# Side-chain replacements in a nanobody against a colicin E3-like ribonuclease

The target is a colicin E3-like ribonuclease domain-containing protein from Clostridia.

Target sequence, possibly a single domain of the protein: MRLKIRRNKHLIPYSPPSFLEDCFILSKRIEGKKTWKSRDGKRLYQWDSQHGDVEIYSAKNGVHLGSADKITGRTIKPAVKGRKLSDV

Starting nanobody (VHH), numbered sequentially along the chain: QVQLQESGGGLVEAGGSLRLSCLGSGLTVSNANMGWFRQAPGKEREFVASISRRDGSTNYADSVKGRFTISRDNAKNTVYLQMSSLKPEDTAVYYCAGSVRYRAEVWGQGTQVTVSS

A model of the two together, with the target as the first chain:
């Protein structure tokens, strides 16, 4: 009997196409992750390799605002209470 | 290698106008998302305006809508910020930033704008 191959978590790499292609790419990493900034400067984005979508944070204070669809940028998940980027 | 150089800052009276320029070197401005940001003394840097690499669409901070216009001249490889109806709260160092597809943003060194009452 063959044992099931043990894996770490399933990770979904970022790949275009994406609304992120119309965003700024920050020169610094925030919490070790590549970070985009919206063209209006109000949002920060990071790729969520667990779910294959884009985490949305306030550029002002780092508070989580939900998750966006990779292609369209529309919010598809609500904010998670207490989730925040530090050092924004 | 890649540089952005701002110019056109200075002292201007409230209600006046000023045009800032951002010259690209080693970067083609039409191939980058380009933006203007500003930082007033004792404040965080804030977004002012952007122009999209894809279709030239623009975005503005609410505080400058109707008063500022971002544009670009591809032949001169230059992005502009036309500022009008200037107010003392527009006083800041203005920075140009550009982000080509897949590359981290590049910043200029800034140009001071001072609006006197």
């Amino acid at each position: 009997m063959r044992l099931k191959i043990r894996r770490n978590k399933h990770l979904i790499p970022y790949s275009p196409p994406s609304f992120l292609e119309d965003c700024f790419i920050l020169s610094k990493r925030i919490e070790g992750k590549k970070t985009w900034k919206s063209r209006d400067g109000k949002r920060l984005y990071q790729w969520d390799s667990q779910h294959g979508d884009v985490e949305i944070y306030s550029a002002k204070n780092g508070v989580h605002l939900g998750s966006a669809d990779k292609i369209t940028g529309r919010t598809i998940k609500p904010a998670v209470k207490g989730r925040k980027l530090s050092d924004v | 290698q890649v540089q952005l150089q701002e110019s056109g800052g200075g002292l201007v009276e409230a209600g006046g106008s000023l045009r800032l320029s951002c010259l690209g070197s080693g970067l083609t401005v039409s191939n980058a998302n380009m933006g203007w940001f500003r930082q007033a003394p004792g404040k965080e840097r804030e977004f002012v305006a952007s122009i999209s690499r894809r279709d030239g669409s623009t975005n503005y901070a609410d505080s400058v809508k109707g008063r500022f216009t971002i544009s670009r001249d591809n032949a001169k490889n230059t992005v502009y910020l036309q500022m009008s109806s200037l107010k003392p709260e527009d006083t800041a160092v203005y920075y140009c930033a550009g982000s080509v597809r897949y590359r981290a943003e590049v910043w200029g060194q800034g140009t001071q704008v001072t609006v006197s009452s």

All structures and binding changes here are computational predictions, with nothing measured at the bench.

## p.Asn59Arg and p.Glu105Asp

In the starting nanobody, which is our initial working design, Asn59 in CDR2 rests against target Asp40. Glu105 in CDR3 makes a backbone-to-backbone hydrogen bond with target Ile25 and lies against target Leu26. With arginine and aspartate in their places, predicted binding is reduced.

The variant has no reliable pose, so its contacts are unknown. Arginine may be too large for its site, or the shorter aspartate may fit poorly against Leu26, but the two effects cannot be separated. Neither replacement is kept.

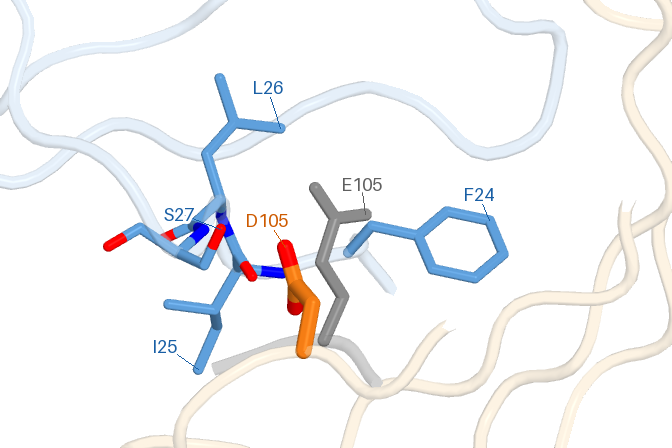
Binder p.Glu105Asp is overlaid on the working design's pose near target Phe24, Ile25, Leu26 and Ser27, with the old side chain gray, the new one orange and target residues blue. These views use one predicted model apiece and draw its polar contacts as dashes; the discussion ignores those that don't recur across predictions.

## p.Tyr102Ile

Tyr102 in CDR3 lies against target Pro16 and hydrogen-bonds to target Glu21. Replacing it with isoleucine is expected to reduce affinity, so tyrosine stays.

No dependable complex emerges. Isoleucine offers a hydrophobic surface, but its side chain cannot donate a hydrogen bond, which suggests that the polar link to Glu21 matters.

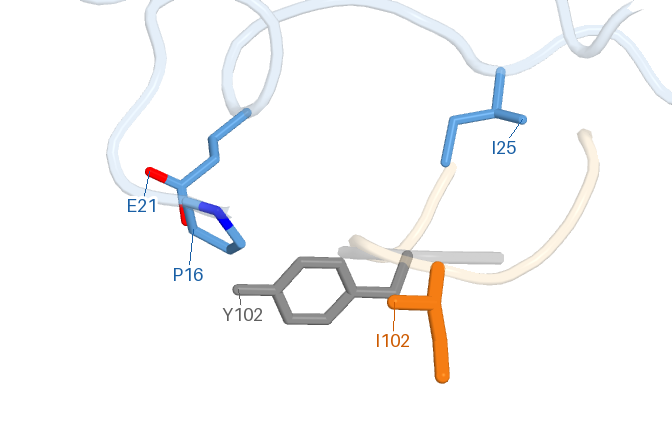
Binder p.Tyr102Ile is shown with target Pro16, Glu21 and Ile25.

## p.Gly35Pro

Proline replaces Gly35, a CDR1 residue that only grazes target Phe24. The modelled interface deteriorates, and glycine is retained.

The nanobody can no longer be placed with confidence. Proline adds bulk and removes a backbone NH, so it may crowd Phe24 or disturb the binder's own strand.

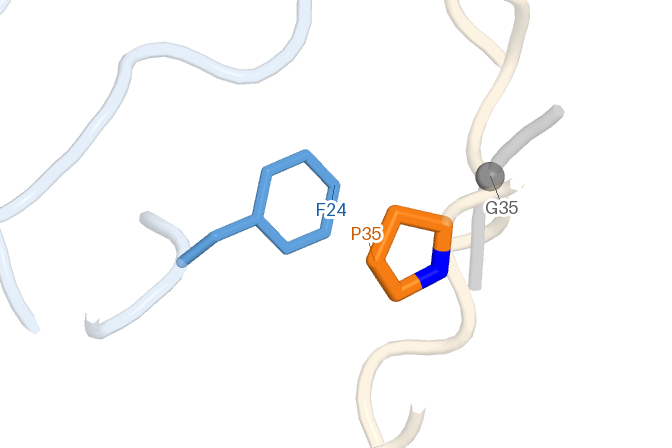
Binder p.Gly35Pro appears beside target Phe24.

## p.Ser99Ile

Ser99 in CDR3 sits against target Phe24 and hydrogen-bonds to the backbone of target Ile25. With isoleucine here, predicted binding is reduced and the working design stands.

The resulting pose is uncertain. A hydrophobic residue might seem a natural neighbour for phenylalanine, but isoleucine gives up the hydroxyl and probably needs more room than this site offers.

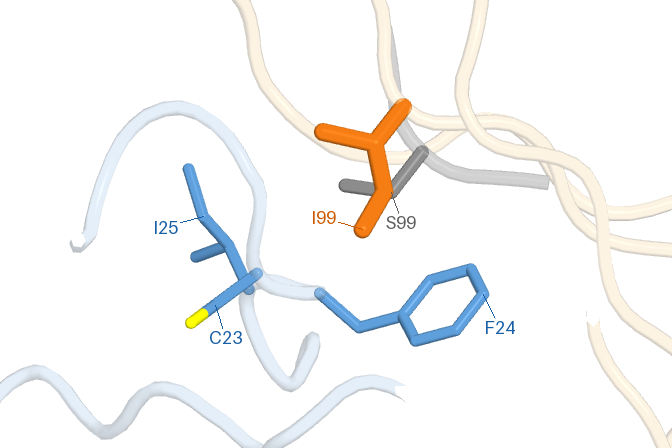
Binder p.Ser99Ile is drawn with target Cys23, Phe24 and Ile25.

## p.Asn33Asp and p.Ser99Asp

Asn33 in CDR1 hydrogen-bonds to the backbone of target Asp22 and Cys23 and contacts target Asp22 and Phe24. It becomes aspartate, as does binder Ser99, the partner of target Phe24 and Ile25. The pair is expected to reduce affinity and is dropped.

Without a trustworthy pose, the explanation rests on chemistry. Charged aspartate cannot donate side-chain hydrogen bonds as asparagine and serine can, and target Glu21 and Asp22 may repel it. Either replacement could be responsible.

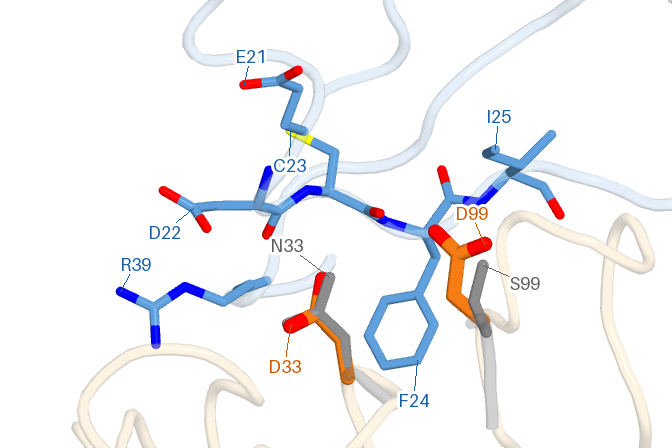
Binder p.Asn33Asp and p.Ser99Asp are overlaid on the working design's pose near target Glu21 through Ile25 and Arg39.

## p.Thr58Gln and p.Ser99Tyr

Thr58 in CDR2, in marginal contact with target Arg39, becomes glutamine. Binder Ser99, beside target Phe24 and Ile25, becomes tyrosine. The modelled interface deteriorates, so neither is carried forward.

No clear binding mode is found. Tyrosine has a hydroxyl but holds it much farther out than serine does. A need for a small donor at position 99 would fit all three replacements there, although Gln58 may also contribute.

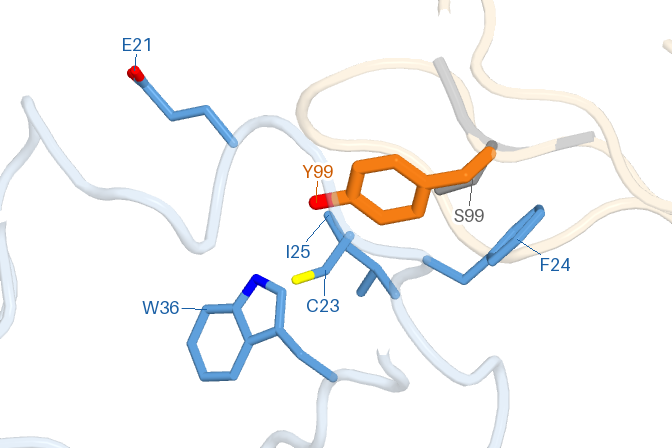
Binder p.Ser99Tyr is superimposed on the earlier pose with target Glu21, Cys23, Phe24, Ile25 and Trp36.

## p.Glu105Tyr

Binder Glu105, which pairs with the backbone of target Ile25 and leans on target Leu26, now changes alone to tyrosine. Predicted binding is reduced, and glutamate stays.

The complex is too uncertain to read contacts from. Tyrosine could in principle make the same backbone bond, so the cost plausibly comes from the ring's shape or the lost charge.

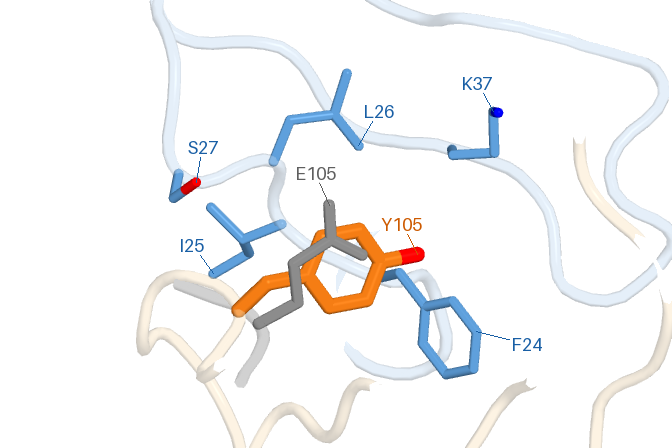
Binder p.Glu105Tyr is shown with target Phe24 through Ser27 and Lys37.

## p.Ser57Phe and p.Arg101Gln

Ser57 in CDR2 hydrogen-bonds to target Arg39 through both backbone and side chain, while Arg101 in CDR3 forms a salt bridge with target Glu21. Changing them to phenylalanine and glutamine is expected to reduce affinity, and both are set aside.

The variant finds no convincing pose. One replacement removes a hydroxyl and the other a positive charge, so either could weaken a polar contact.

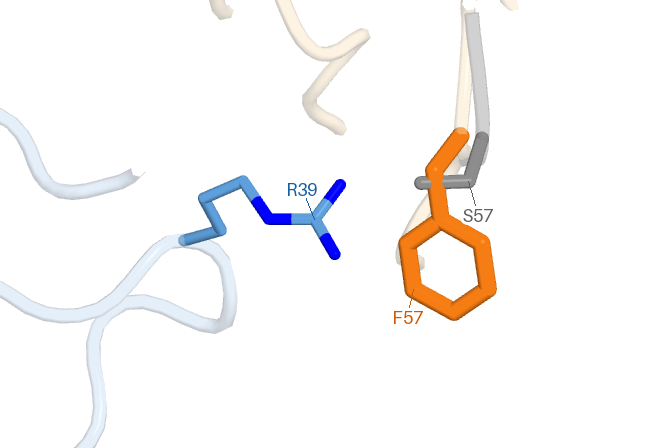
Binder p.Ser57Phe is laid onto the earlier pose beside target Arg39.

## p.Ser50Trp and p.Tyr102Phe

Ser50 in CDR2 touches target Phe24 and Arg39 and hydrogen-bonds to the latter's backbone. It becomes tryptophan, while binder Tyr102, the partner of target Pro16 and Glu21, becomes phenylalanine. The modelled interface deteriorates, leaving the working design as it is.

New contacts cannot be assigned reliably. Tryptophan probably overfills the serine's space, and phenylalanine lacks the hydroxyl for bonding to Glu21. Their separate costs are unknown.

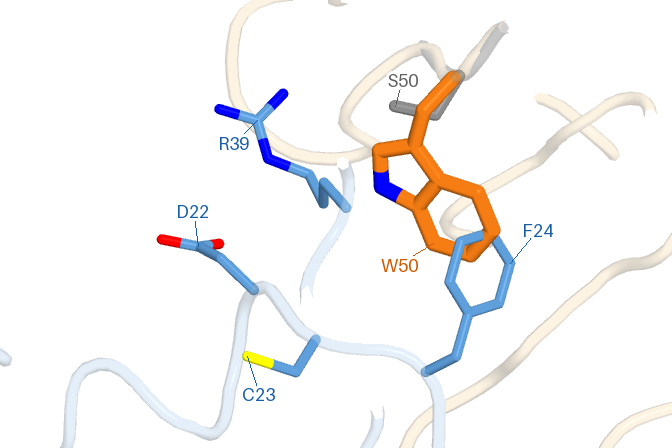
Binder p.Ser50Trp is overlaid on the earlier pose among target Asp22, Cys23, Phe24 and Arg39.

## p.Gly35Asn

Binder Gly35, at the edge of target Phe24, becomes asparagine. Predicted binding is reduced, and glycine remains.

The placement of the nanobody is again unreliable. Since two quite different residues, proline and asparagine, both do worse, the absence of a side chain may be what leaves room for the target's ring.

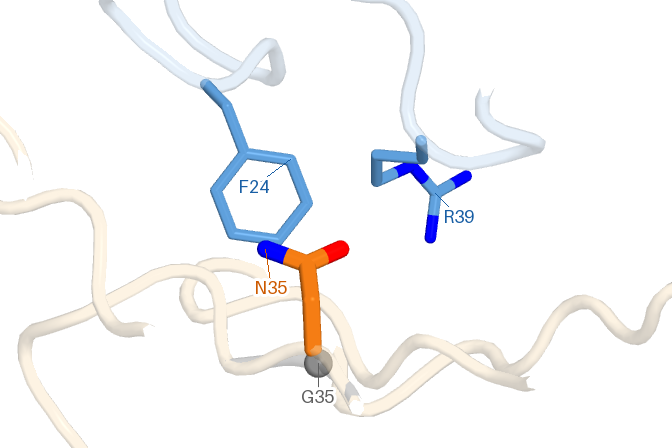
Binder p.Gly35Asn is superimposed on the earlier pose with target Phe24 and Arg39.

## p.Arg53Trp and p.Arg103Glu

Arg53 in CDR2 hydrogen-bonds to the backbone of target Glu21, and Arg103 in CDR3 only brushes target Ile25. With tryptophan and glutamate respectively, predicted binding is improved. This variant becomes the working design.

Trp53 keeps the bond to the Glu21 backbone, and Glu103 remains peripheral. Elsewhere, binder Glu105 gains contact with target Ser27, binder Ser50 stops packing against target Arg39, and framework Asp62 loses its salt bridge to target Lys42. These shifts do not clearly explain the gain, and neither replacement can be credited alone.

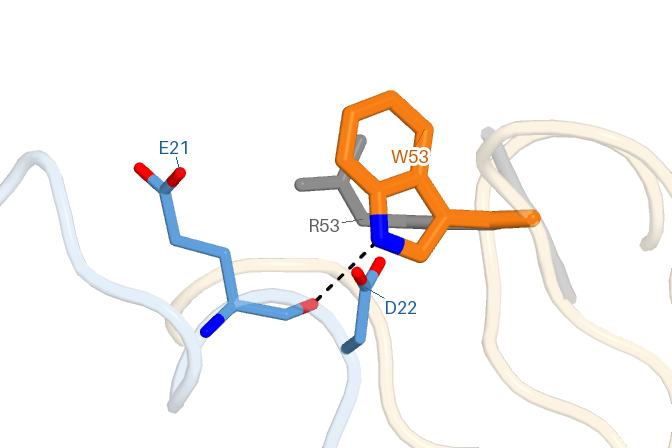
Binder p.Arg53Trp is shown with target Glu21 and Asp22.

## p.Arg101Pro and p.Tyr102Asn

Proline replaces binder Arg101, the salt-bridge partner of target Glu21. Asparagine replaces binder Tyr102, which rests on target Pro16 and Glu21 and hydrogen-bonds to the latter. The modelled interface improves greatly, and both join the working design.

Pro101 lies against Glu21 with no salt bridge. Asn102 preserves the tyrosine's contacts and adds a hydrogen bond to target Tyr14, while binder Ser50 regains its packing against target Arg39. Proline may steady the loop as the compact amide serves both polar partners, which isoleucine and phenylalanine cannot do. The credit belongs to the pair.

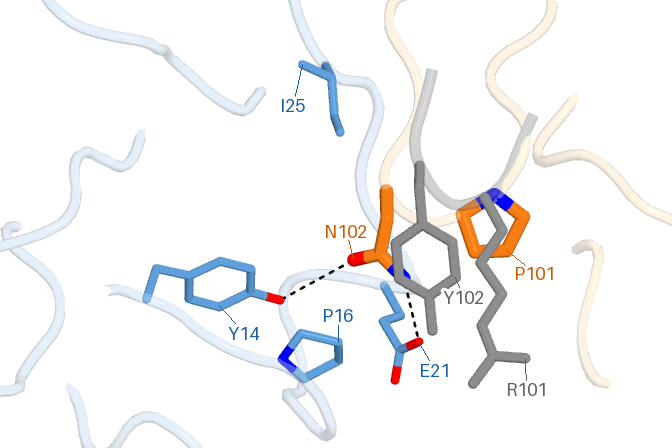
Binder p.Arg101Pro and p.Tyr102Asn appear with target Tyr14, Pro16, Glu21 and Ile25.

## p.Ser57Tyr

Binder Ser57, holding target Arg39 through backbone and side-chain hydrogen bonds, changes alone to tyrosine. Predicted binding is sharply reduced, so serine is kept.

Tyr57 makes only glancing contact with Arg39, and even the backbone bond is gone. The ring probably cannot fit where serine does, showing how a side-chain replacement can cost a main-chain interaction.

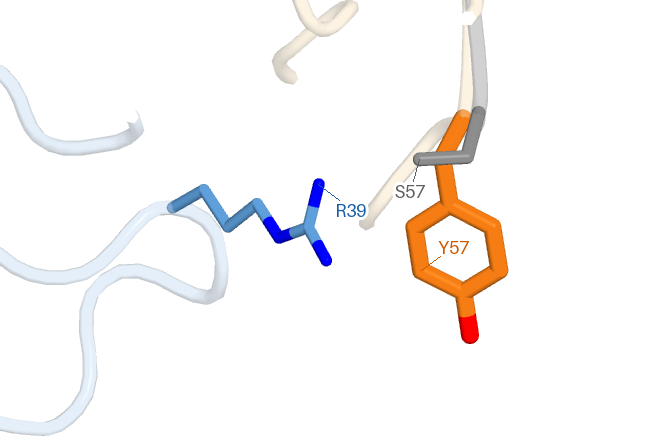
Binder p.Ser57Tyr is drawn beside target Arg39.

## p.Ala104Pro

In the working design, Ala104 in CDR3 scarcely reaches target Ile25. Proline here is expected to reduce affinity and is not adopted.

Pro104 skims target Ile25 and Ser27, so the contacts offer little explanation. Its ring might restrict the backbone just before binder Glu105, which pairs with the target's main chain.

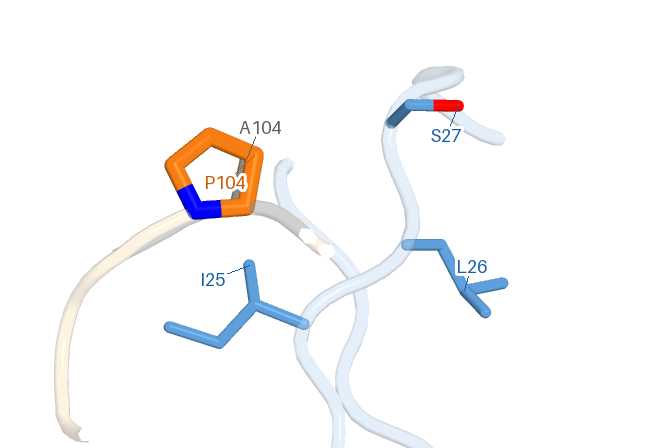
Binder p.Ala104Pro is shown with target Ile25, Leu26 and Ser27.

## p.Asn33Asp and p.Ser57Arg

Binder Asn33 now hydrogen-bonds to the backbone of target Glu21 and Cys23 and nestles against target Asp22, Phe24 and Arg39. It becomes aspartate, while binder Ser57, bonded to that same Arg39, becomes arginine. The modelled interface deteriorates severely, and both are discarded.

No credible pose remains. Aspartate removes a donor beside an acidic patch, and arginine brings bulk and like charge to Arg39. Both variants containing Asp33 fare worse, but neither isolates it.

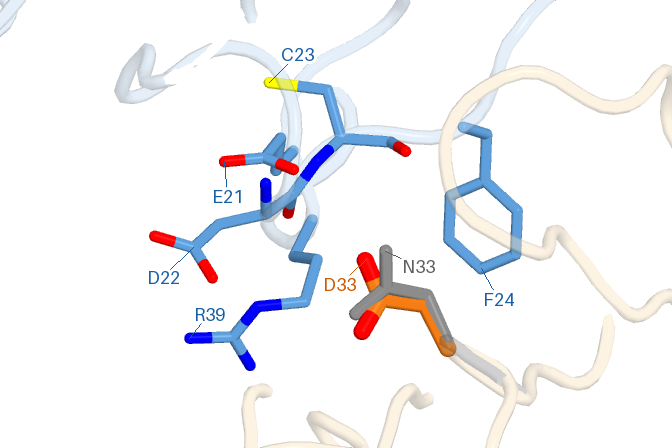
Binder p.Asn33Asp is overlaid on the earlier pose with target Glu21 through Phe24 and Arg39.

## p.Val100Pro

Val100 in CDR3 has no persistent contact with the target. When it becomes proline, predicted binding is improved, and the replacement enters the working design.

Pro100 has no persistent contact either, so the effect appears indirect. Consecutive prolines at 100 and 101 may favor a loop shape that presents binder Ser99 and Asn102 to the target.

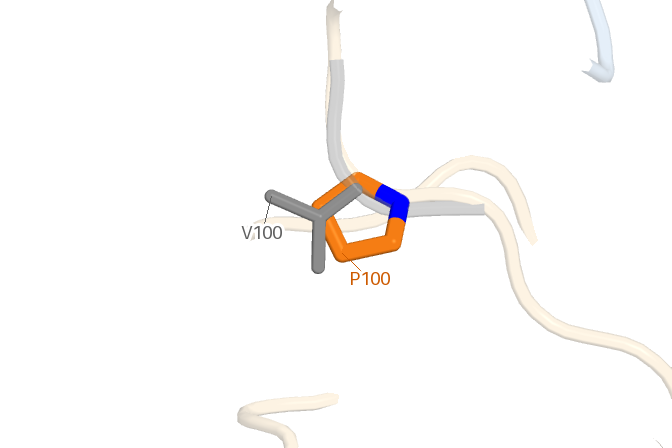
Binder p.Val100Pro is shown with no target residue near enough to draw.

## p.Ser50Ile and p.Arg54Asn

Isoleucine replaces binder Ser50, which sits against target Phe24 and Arg39 and bonds to the Arg39 backbone. Asparagine replaces Arg54 in CDR2, which forms a salt bridge with target Asp22. Together they are expected to reduce affinity greatly, and neither is kept.

The prediction settles on no firm pose. Crowding and a lost hydroxyl at position 50 would agree with the tryptophan variant, but losing the salt bridge could matter as much.

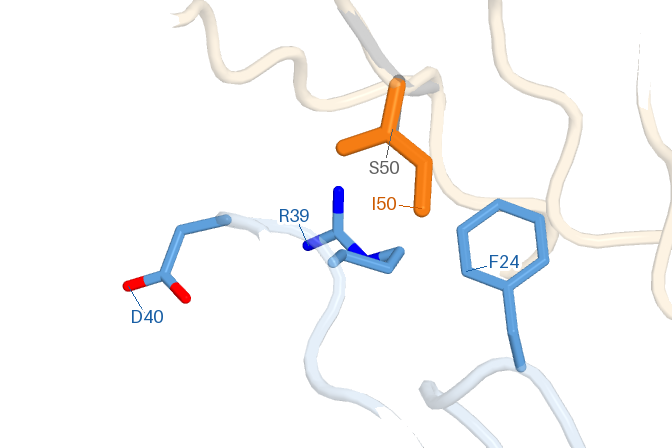
Binder p.Ser50Ile is laid onto the earlier pose near target Phe24, Arg39 and Asp40.

## p.Ser57Asp

Binder Ser57, still hydrogen-bonded to target Arg39, becomes aspartate. Predicted binding is essentially unchanged, so the working design keeps serine.

Asp57 retains the backbone bond and forms a salt bridge with Arg39, but binder Asn59 loses its own hydrogen bond to that arginine. The gain and loss may cancel. Compared with phenylalanine, tyrosine and arginine, a short polar residue seems to suit this site.

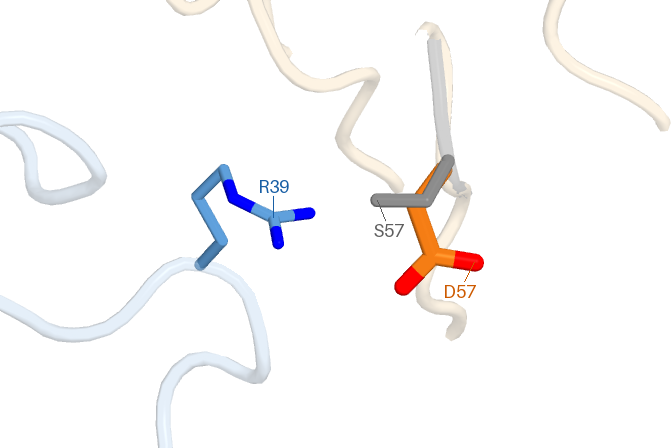
Binder p.Ser57Asp appears beside target Arg39.

## p.Ser52Tyr

Ser52 in CDR2 lies against target Arg39. With tyrosine in its place, the modelled interface deteriorates markedly, and serine stays.

The variant cannot be positioned reliably. Aromatic rings often stack well on arginine, but there is probably too little room here, with binder residues 33, 50, 57 and 59 already surrounding it.

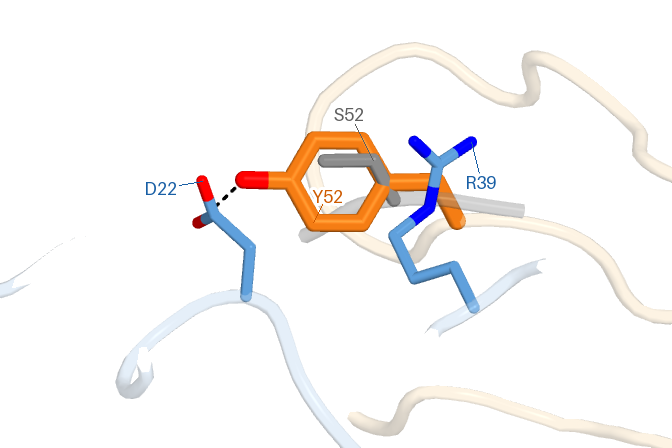
Binder p.Ser52Tyr is drawn with target Asp22 and Arg39.

## The resulting design and what the target asks for

The best design overall carries p.Arg53Trp, p.Val100Pro, p.Arg101Pro, p.Tyr102Asn and p.Arg103Glu. Its predicted binding is greatly improved over the start, and its interface is modelled with confidence.

Final sequence: QVQLQESGGGLVEAGGSLRLSCLGSGLTVSNANMGWFRQAPGKEREFVASISWRDGSTNYADSVKGRFTISRDNAKNTVYLQMSSLKPEDTAVYYCAGSPPNEAEVWGQGTQVTVSS

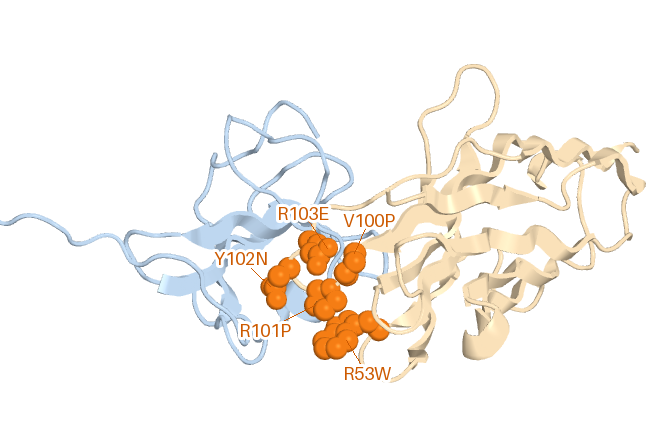
The whole final complex shows the target in pale blue and the binder in pale orange, with side chains that differ from the start as orange spheres.

The predictions favor small, mostly polar binder residues around target Phe24 and Arg39. Asn33, Ser50 and Ser99 hydrogen-bond to the target's backbone, Gly35 seems to leave space, and Ser52, Ser57 and Asn59 gather around Arg39, with aspartate tolerated at 57. Framework Phe37 supplies aromatic packing against target Phe24, and framework Phe47 against target Arg39 through Gly41, though no variant tests either.

Toward target Glu21 and Asp22, the favored design presents hydrogen-bond donors and a positive charge through Trp53, Asn102 and Arg54. In CDR3 it has prolines at 100 and 101, an amide at 102 that also reaches target Tyr14, and Glu105 running along target Ile25 through Ser27. Of the adopted replacements, only Pro100 is tested alone.

The predictions argue against bulk at binder positions 35, 52, 57 and 99, isoleucine at 102, proline at 104 and tyrosine at 105. Paired variants also caution against aspartate at 33 and large residues at 50. Overall, they favor preserving the compact polar centre of the interface and refining the loops around it.